Swaps in a minibinder against a Teladorsagia circumcincta oxidoreductase

The target was an aldo/keto reductase family protein from Teladorsagia circumcincta.

Target sequence: MIDEGKVTRPELFITTKVWITHEHPDDTEGAIRESLRKLNMNYVDLYLSHMPTCFNHDMTAQNKSVTVKDIWHGLEGVYKKGLTRAIGVSNWNGEQIERVLKSATVPIHNLQVELHLYWPQHELHEICKKHNISLTSYATLGSPGRANFMAE

Starting binder: QRRIPIVLDEEELDPDLPLLHVEMEIETDKGRRRYEVPLPADDLERAVRRAIRIWAAMAELDDAKPVSLRLERSRRRRRRSAVRFAVEVDN

In silico complex, binder last:
Amino acid sequence: MIDEGKVTRPELFITTKVWITHEHPDDTEGAIRESLRKLNMNYVDLYLSHMPTCFNHDMTAQNKSVTVKDIWHGLEGVYKKGLTRAIGVSNWNGEQIERVLKSATVPIHNLQVELHLYWPQHELHEICKKHNISLTSYATLGSPGRANFMAE
Amino acid sequence: QRRIPIVLDEEELDPDLPLLHVEMEIETDKGRRRYEVPLPADDLERAVRRAIRIWAAMAELDDAKPVSLRLERSRRRRRRSAVRFAVEVDN
Repeated sequence: MIDEGKVTRPELFITTKVWITHEHPDDTEGAIRESLRKLNMNYVDLYLSHMPTCFNHDMTAQNKSVTVKDIWHGLEGVYKKGLTRAIGVSNWNGEQIERVLKSATVPIHNLQVELHLYWPQHELHEICKKHNISLTSYATLGSPGRANFMAE
Repeated sequence: QRRIPIVLDEEELDPDLPLLHVEMEIETDKGRRRYEVPLPADDLERAVRRAIRIWAAMAELDDAKPVSLRLERSRRRRRRSAVRFAVEVDN
């Protein structure tokens, strides 16, 4: 990031995600540290579980022993180490969110999903409101695979 | 003070990695859900198999029916047509 009088790190809100091959809680720290190395940063502002499923490292099979509670535990770990300022989830459904919140020690700060004109997500809006989770949308109207700005 | 938001998926952190943009759709009892993810596209057959595995996993997690899977290379239209296909699943 070039900051020679242009933009400084505190002015940025950087969001990235952990991929499904590294959502086992033993893999979360390695994943975020590799992302930080690629970004040349010491922390990100928001770190998200990319999807509510874990795969083995070569992506040939799900690791079904890893639950959404386990995935969240990994994210809580890197949050508590200060590698990210906030943690959240992407592409999770309402049951998965409620299940995690029953035992979470760190709240879910953000949910990122695709919100489409033709696929209203009323349940997700209600759950996010109930639990004070910010809700953001990605990749609407033909944008390839990129999330939009965070909702307020 | 509002800060400048930048969102990067983990694969987008490597600028030389070719990406396949995958749109996945499933039908749940609460309506349809759609996912968009970038996958590494250095081997198209492998990327398609990975997309199908993820799509099936997401459908299973929601006790839902897979509906469609669409894939598009992240390429400019003028140089090469985007590879796009849909898999239709009977209900």

All structures and binding effects here are computed predictions, not experimental findings.

Design 1. V7D replaced a valine in the binder's first strand that rested against target T15. The predicted interface was better than that of the starting binder, and this became the current lead. The pose shifted, and D7 kept the T15 contact while adding a salt bridge to target K17 and a hydrogen bond to target Q112. A carboxylate probably suited these polar neighbours, which valine could not engage.

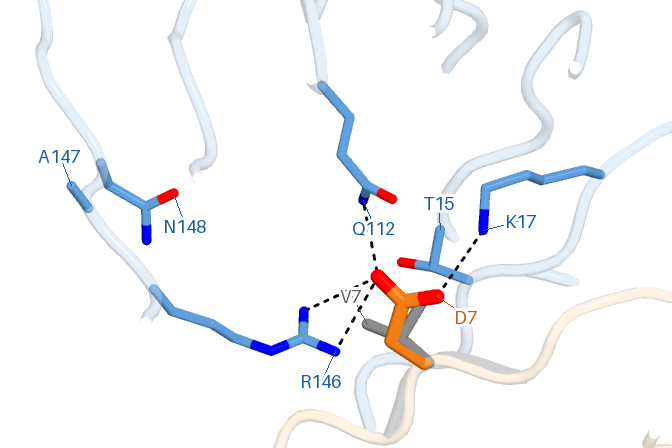
V7D near target T15, K17 and Q112, with the old side chain gray, the new one orange and target residues blue. These views use one predicted model apiece and draw its polar contacts as dashes; some don't hold up in repeat predictions, and the text doesn't count them.

Design 2. L13E + E88P changed a loop leucine lying against target S35, K38 and L39, and a second-helix glutamate with no consistent target contact. Carrying both, the binder was predicted to interact far more weakly than the current lead. The model could not place it reliably. Lost hydrophobic packing or a helix disrupted by proline could have been responsible, but neither swap was tested alone.

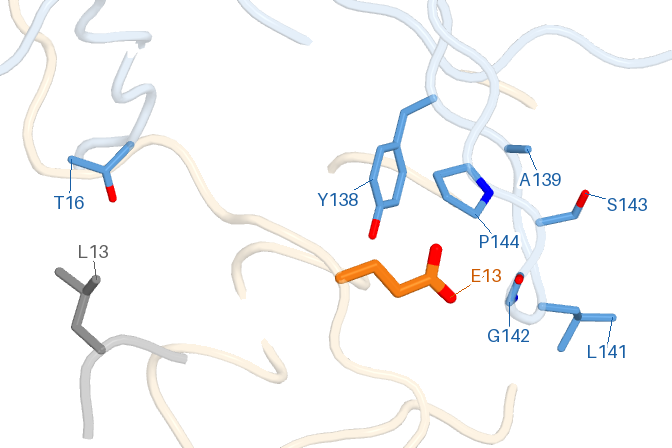
L13E overlaid on the earlier pose, with target T16, Y138 and P144.

Design 3. E36H + L61F altered a third-strand glutamate close to the like-charged target E114, and a first-helix leucine touching target P52. Modelling suggested that the pair greatly loosened binding relative to the current lead. No dependable pose emerged. Any relief of repulsion may have been outweighed by a poorly fitting ring at either site.

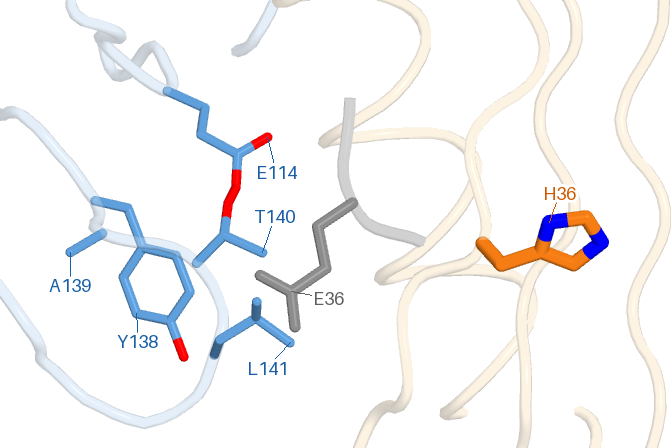
E36H overlaid on the earlier pose, with target E114 and Y138.

Design 4. D7H exchanged the first-strand aspartate that contacted target T15, K17 and Q112. The variant was predicted to bind less strongly than the current lead, so D7 stayed. In a shifted pose, histidine still touched T15 and hydrogen-bonded to Q112, but the K17 salt bridge was gone. Together with the valine comparison, this pointed to negative charge as the useful feature here.

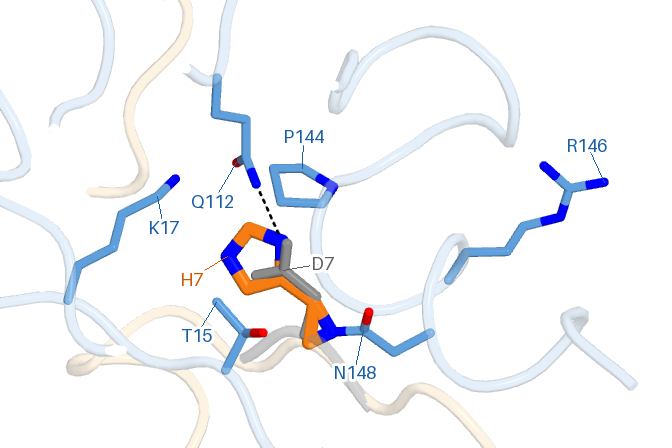
D7H near target T15, K17 and Q112.

Design 5. D9R reversed the charge of a loop aspartate that paired with target K17 and lay against target H50. The computed interface was far worse than the current lead's. R9 lost both contacts and put its positive charge near K17, so repulsion was a likely cause.

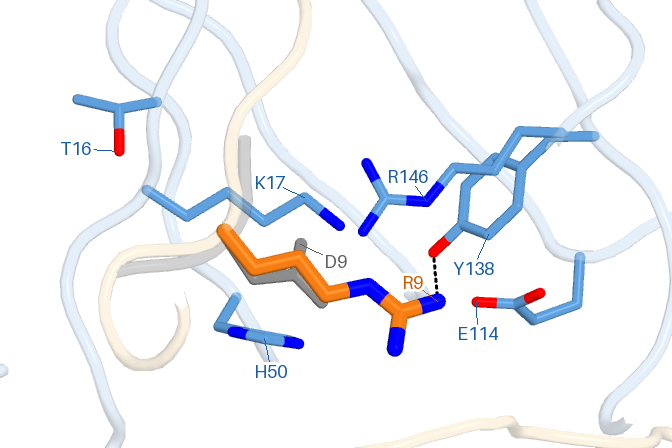
D9R near target K17 and H50.

Design 6. E60S shortened a first-helix glutamate that formed a salt bridge with target K64. With this swap, the predicted interaction was much weaker than the current lead's, and the binder's placement became uncertain. Serine lacks glutamate's reach and charge and favors helices less, so the loss could have involved either the K64 pairing or the helix itself.

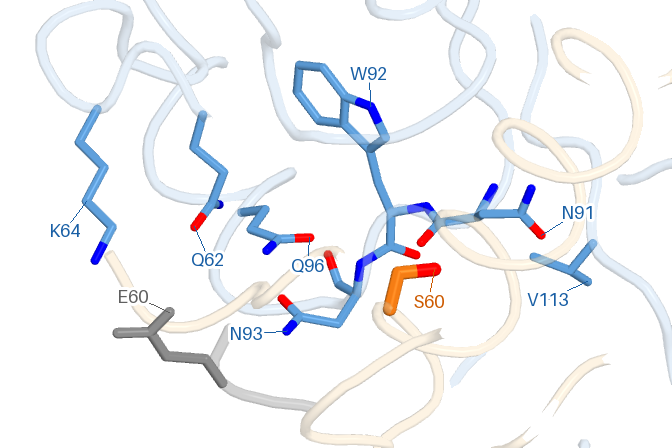
E60S overlaid on the earlier pose, with target Q62 and K64.

Design 7. Y35F removed the hydroxyl from a third-strand tyrosine nestled against target M51 and N91. The model suggested far looser binding than for the current lead and gave no trustworthy pose. Tyrosine's contacts did not explain so large an effect, since its hydroxyl had no identified hydrogen bond to the target.

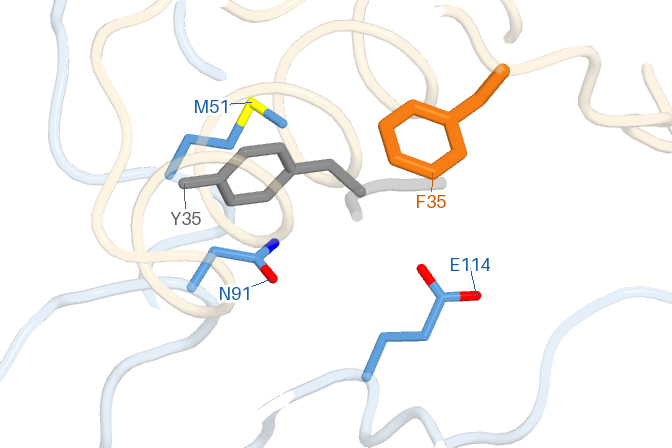
Y35F overlaid on the earlier pose, with target M51 and N91.

Design 8. A57L enlarged a first-helix alanine that sat against target F55 and Q62. This variant was expected to bind much less strongly than the current lead, and it could not be positioned with confidence. The helix probably approached the target too closely there to accommodate leucine.

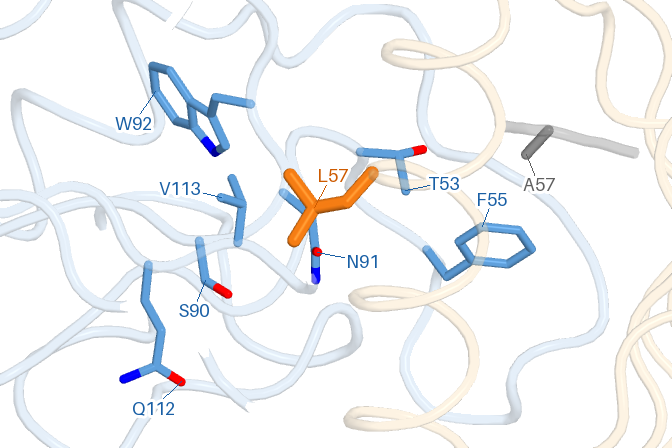
A57L overlaid on the earlier pose, with target T53 and F55.

Design 9. R3K replaced an arginine near the binder's N-terminus that touched target E11 and F13, hydrogen-bonded to the target P10 backbone and paired with target D45. The predicted interface was about equal to the current lead's, and R3 was kept. Lysine lost the hydrogen bond and salt bridge but lay along target E11, L12 and F13. Those polar links apparently mattered little, or the added packing compensated.

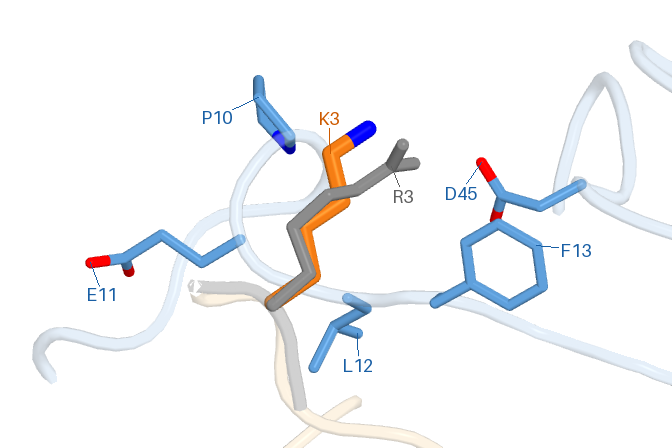
R3K near target P10, E11, L12, F13 and D45.

Design 10. R76F changed a loop arginine that had no lasting contact with the target. Carrying it, the binder roughly matched the current lead in predicted strength, and the swap was not retained. Phenylalanine found no steady partner either, which probably explained the neutral result despite small contact gains elsewhere.

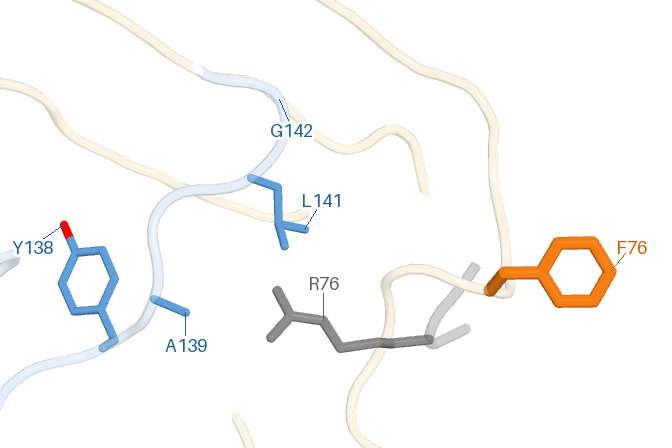
R76F with target Y138, A139 and L141.

Design 11. I6E + I26L changed two isoleucines: I6, in the first strand, leaned on target I14 and made backbone hydrogen bonds with target F13 and T15, while I26, in the second, had no regular target contact. Modelling indicated much looser binding than for the current lead, without a reliable pose. A charge beside I14 may have destabilized the strand pairing, though an effect of I26L on the binder's fold could not be excluded.

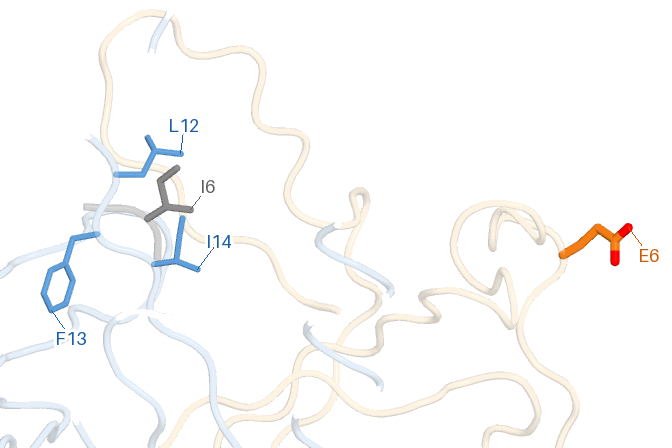
I6E overlaid on the earlier pose, with target L12, F13 and I14.

Design 12. E11F replaced a binder loop glutamate that only grazed target W19. The variant was predicted to bind more strongly than the current lead and took its place. F11 settled against W19, where an aromatic ring probably covered the tryptophan's nonpolar surface better than a carboxylate could.

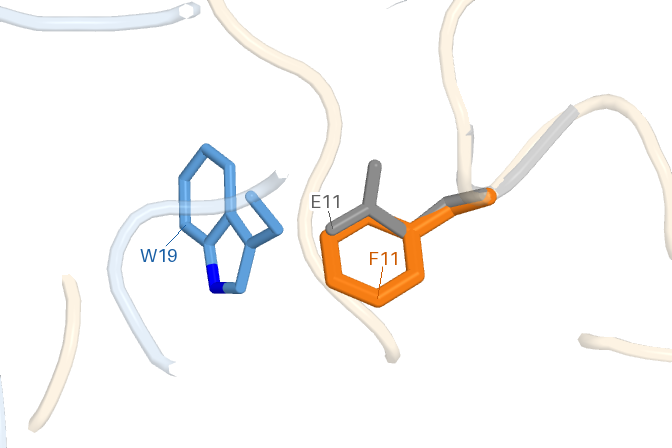
E11F beside target W19.

Design 13. R50D + D62N altered two first-helix residues: R50 touched target M59 and hydrogen-bonded to the target D58 backbone, and D62 hydrogen-bonded to target N93. The computed interface was better than the current lead's, and both swaps were carried forward. D50 kept the M59 contact without the backbone bond, while N62 still bonded to N93. The pose shifted, giving binder R32 a backbone hydrogen bond to target W119 and binder R34 a salt bridge to target E114. That repositioning may have supplied the gain, which could not be assigned to either swap.

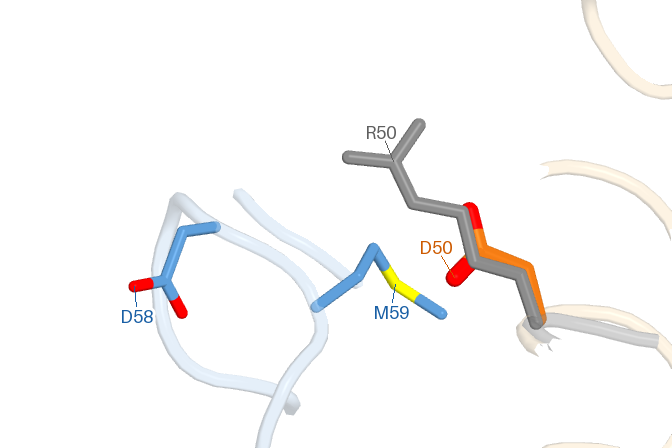
R50D near target D58 and M59.

Design 14. E10P replaced a loop glutamate that lay against target K17, W19 and H50, hydrogen-bonding to H50 and the W19 backbone. With proline, the predicted interaction was stronger than the current lead's, and the swap was adopted. P10 rested on K17 and H50 without those bonds. As the pose shifted, binder D9 traded its K17 salt bridge for a hydrogen bond to H50, and binder R32 lost its bond to target W119. The contacts alone did not explain the gain, but proline may have stiffened the loop in a favorable shape.

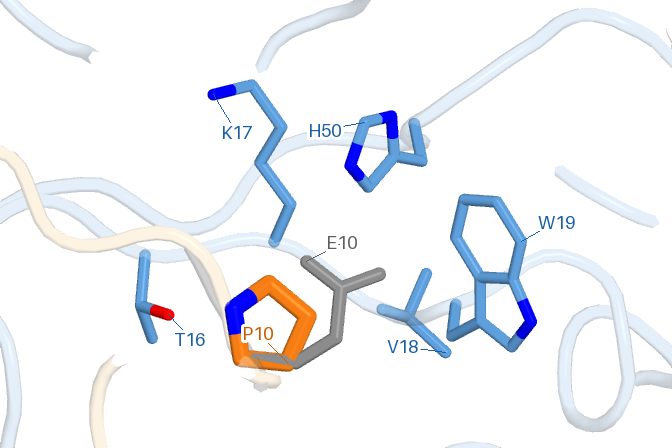
E10P near target K17, W19 and H50.

Design 15. I4R changed a first-strand isoleucine that touched target V7 and L12 and paired through its backbone with target E11 and F13. The modelled complex suggested essentially unchanged binding, so the current lead stood. Arginine lost the V7 contact but kept the rest, suggesting that the backbone mattered more here than the side chain's identity.

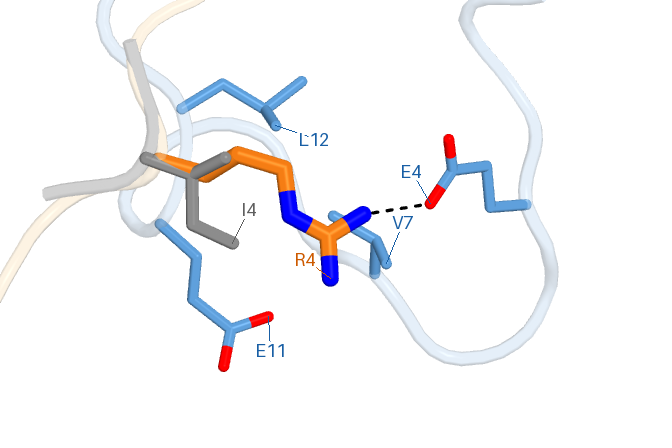
I4R near target V7, E11 and L12.

Design 16. I6M exchanged the first-strand isoleucine that contacted target I14 and bonded through its backbone to target F13 and T15. The variant was predicted to bind about as strongly as the current lead, and I6 remained. Methionine preserved all these contacts, presumably because another hydrophobic chain served equally well.

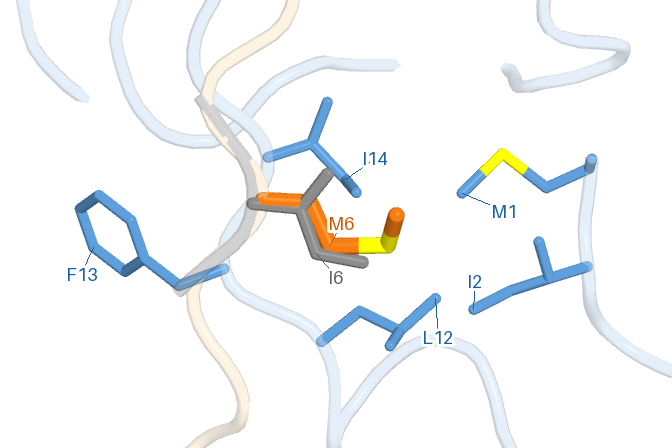
I6M near target L12, F13 and I14.

The best design overall was design 14, carrying V7D + E10P + E11F + R50D + D62N. Its predicted binding was far better than the starting binder's, and its interface was modelled with confidence.

Final binder: QRRIPIDLDPFELDPDLPLLHVEMEIETDKGRRRYEVPLPADDLERAVRDAIRIWAAMAELNDAKPVSLRLERSRRRRRRSAVRFAVEVDN

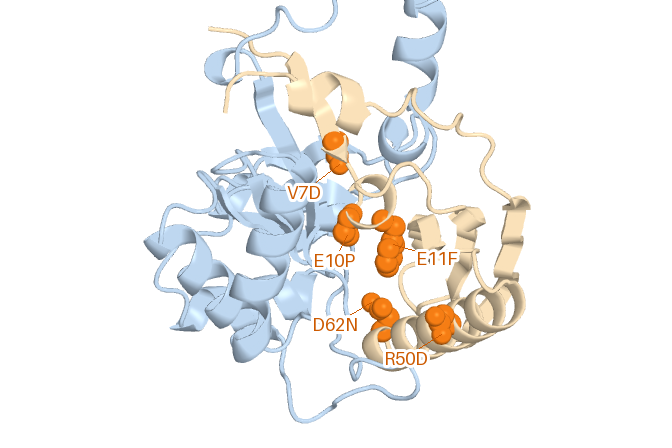
The whole final complex, with the target pale blue, the binder pale orange and side chains that differ from the start as orange spheres.

For this target, the predictions favored a binder strand paired along target residues 11 to 16, with isoleucine or methionine at binder position 6 and some freedom at 3 and 4. Near target K17 they favored aspartate at binder positions 7 and 9, followed by proline at 10 and an aromatic ring at 11 against target W19. On the binder's first helix, they favored a small residue at 57, glutamate at 60 facing target K64, and D50 together with N62. Binder I54, M58 and L61 supplied hydrophobic packing around target M51 and P52, though none was varied alone.

The predictions argued against positive charge at binder position 9, bulk at 57, shortening E60 to serine and removing the Y35 hydroxyl. They also disfavored L13E + E88P, E36H + L61F and I6E + I26L, but only as pairs, leaving the cost of each individual swap unknown.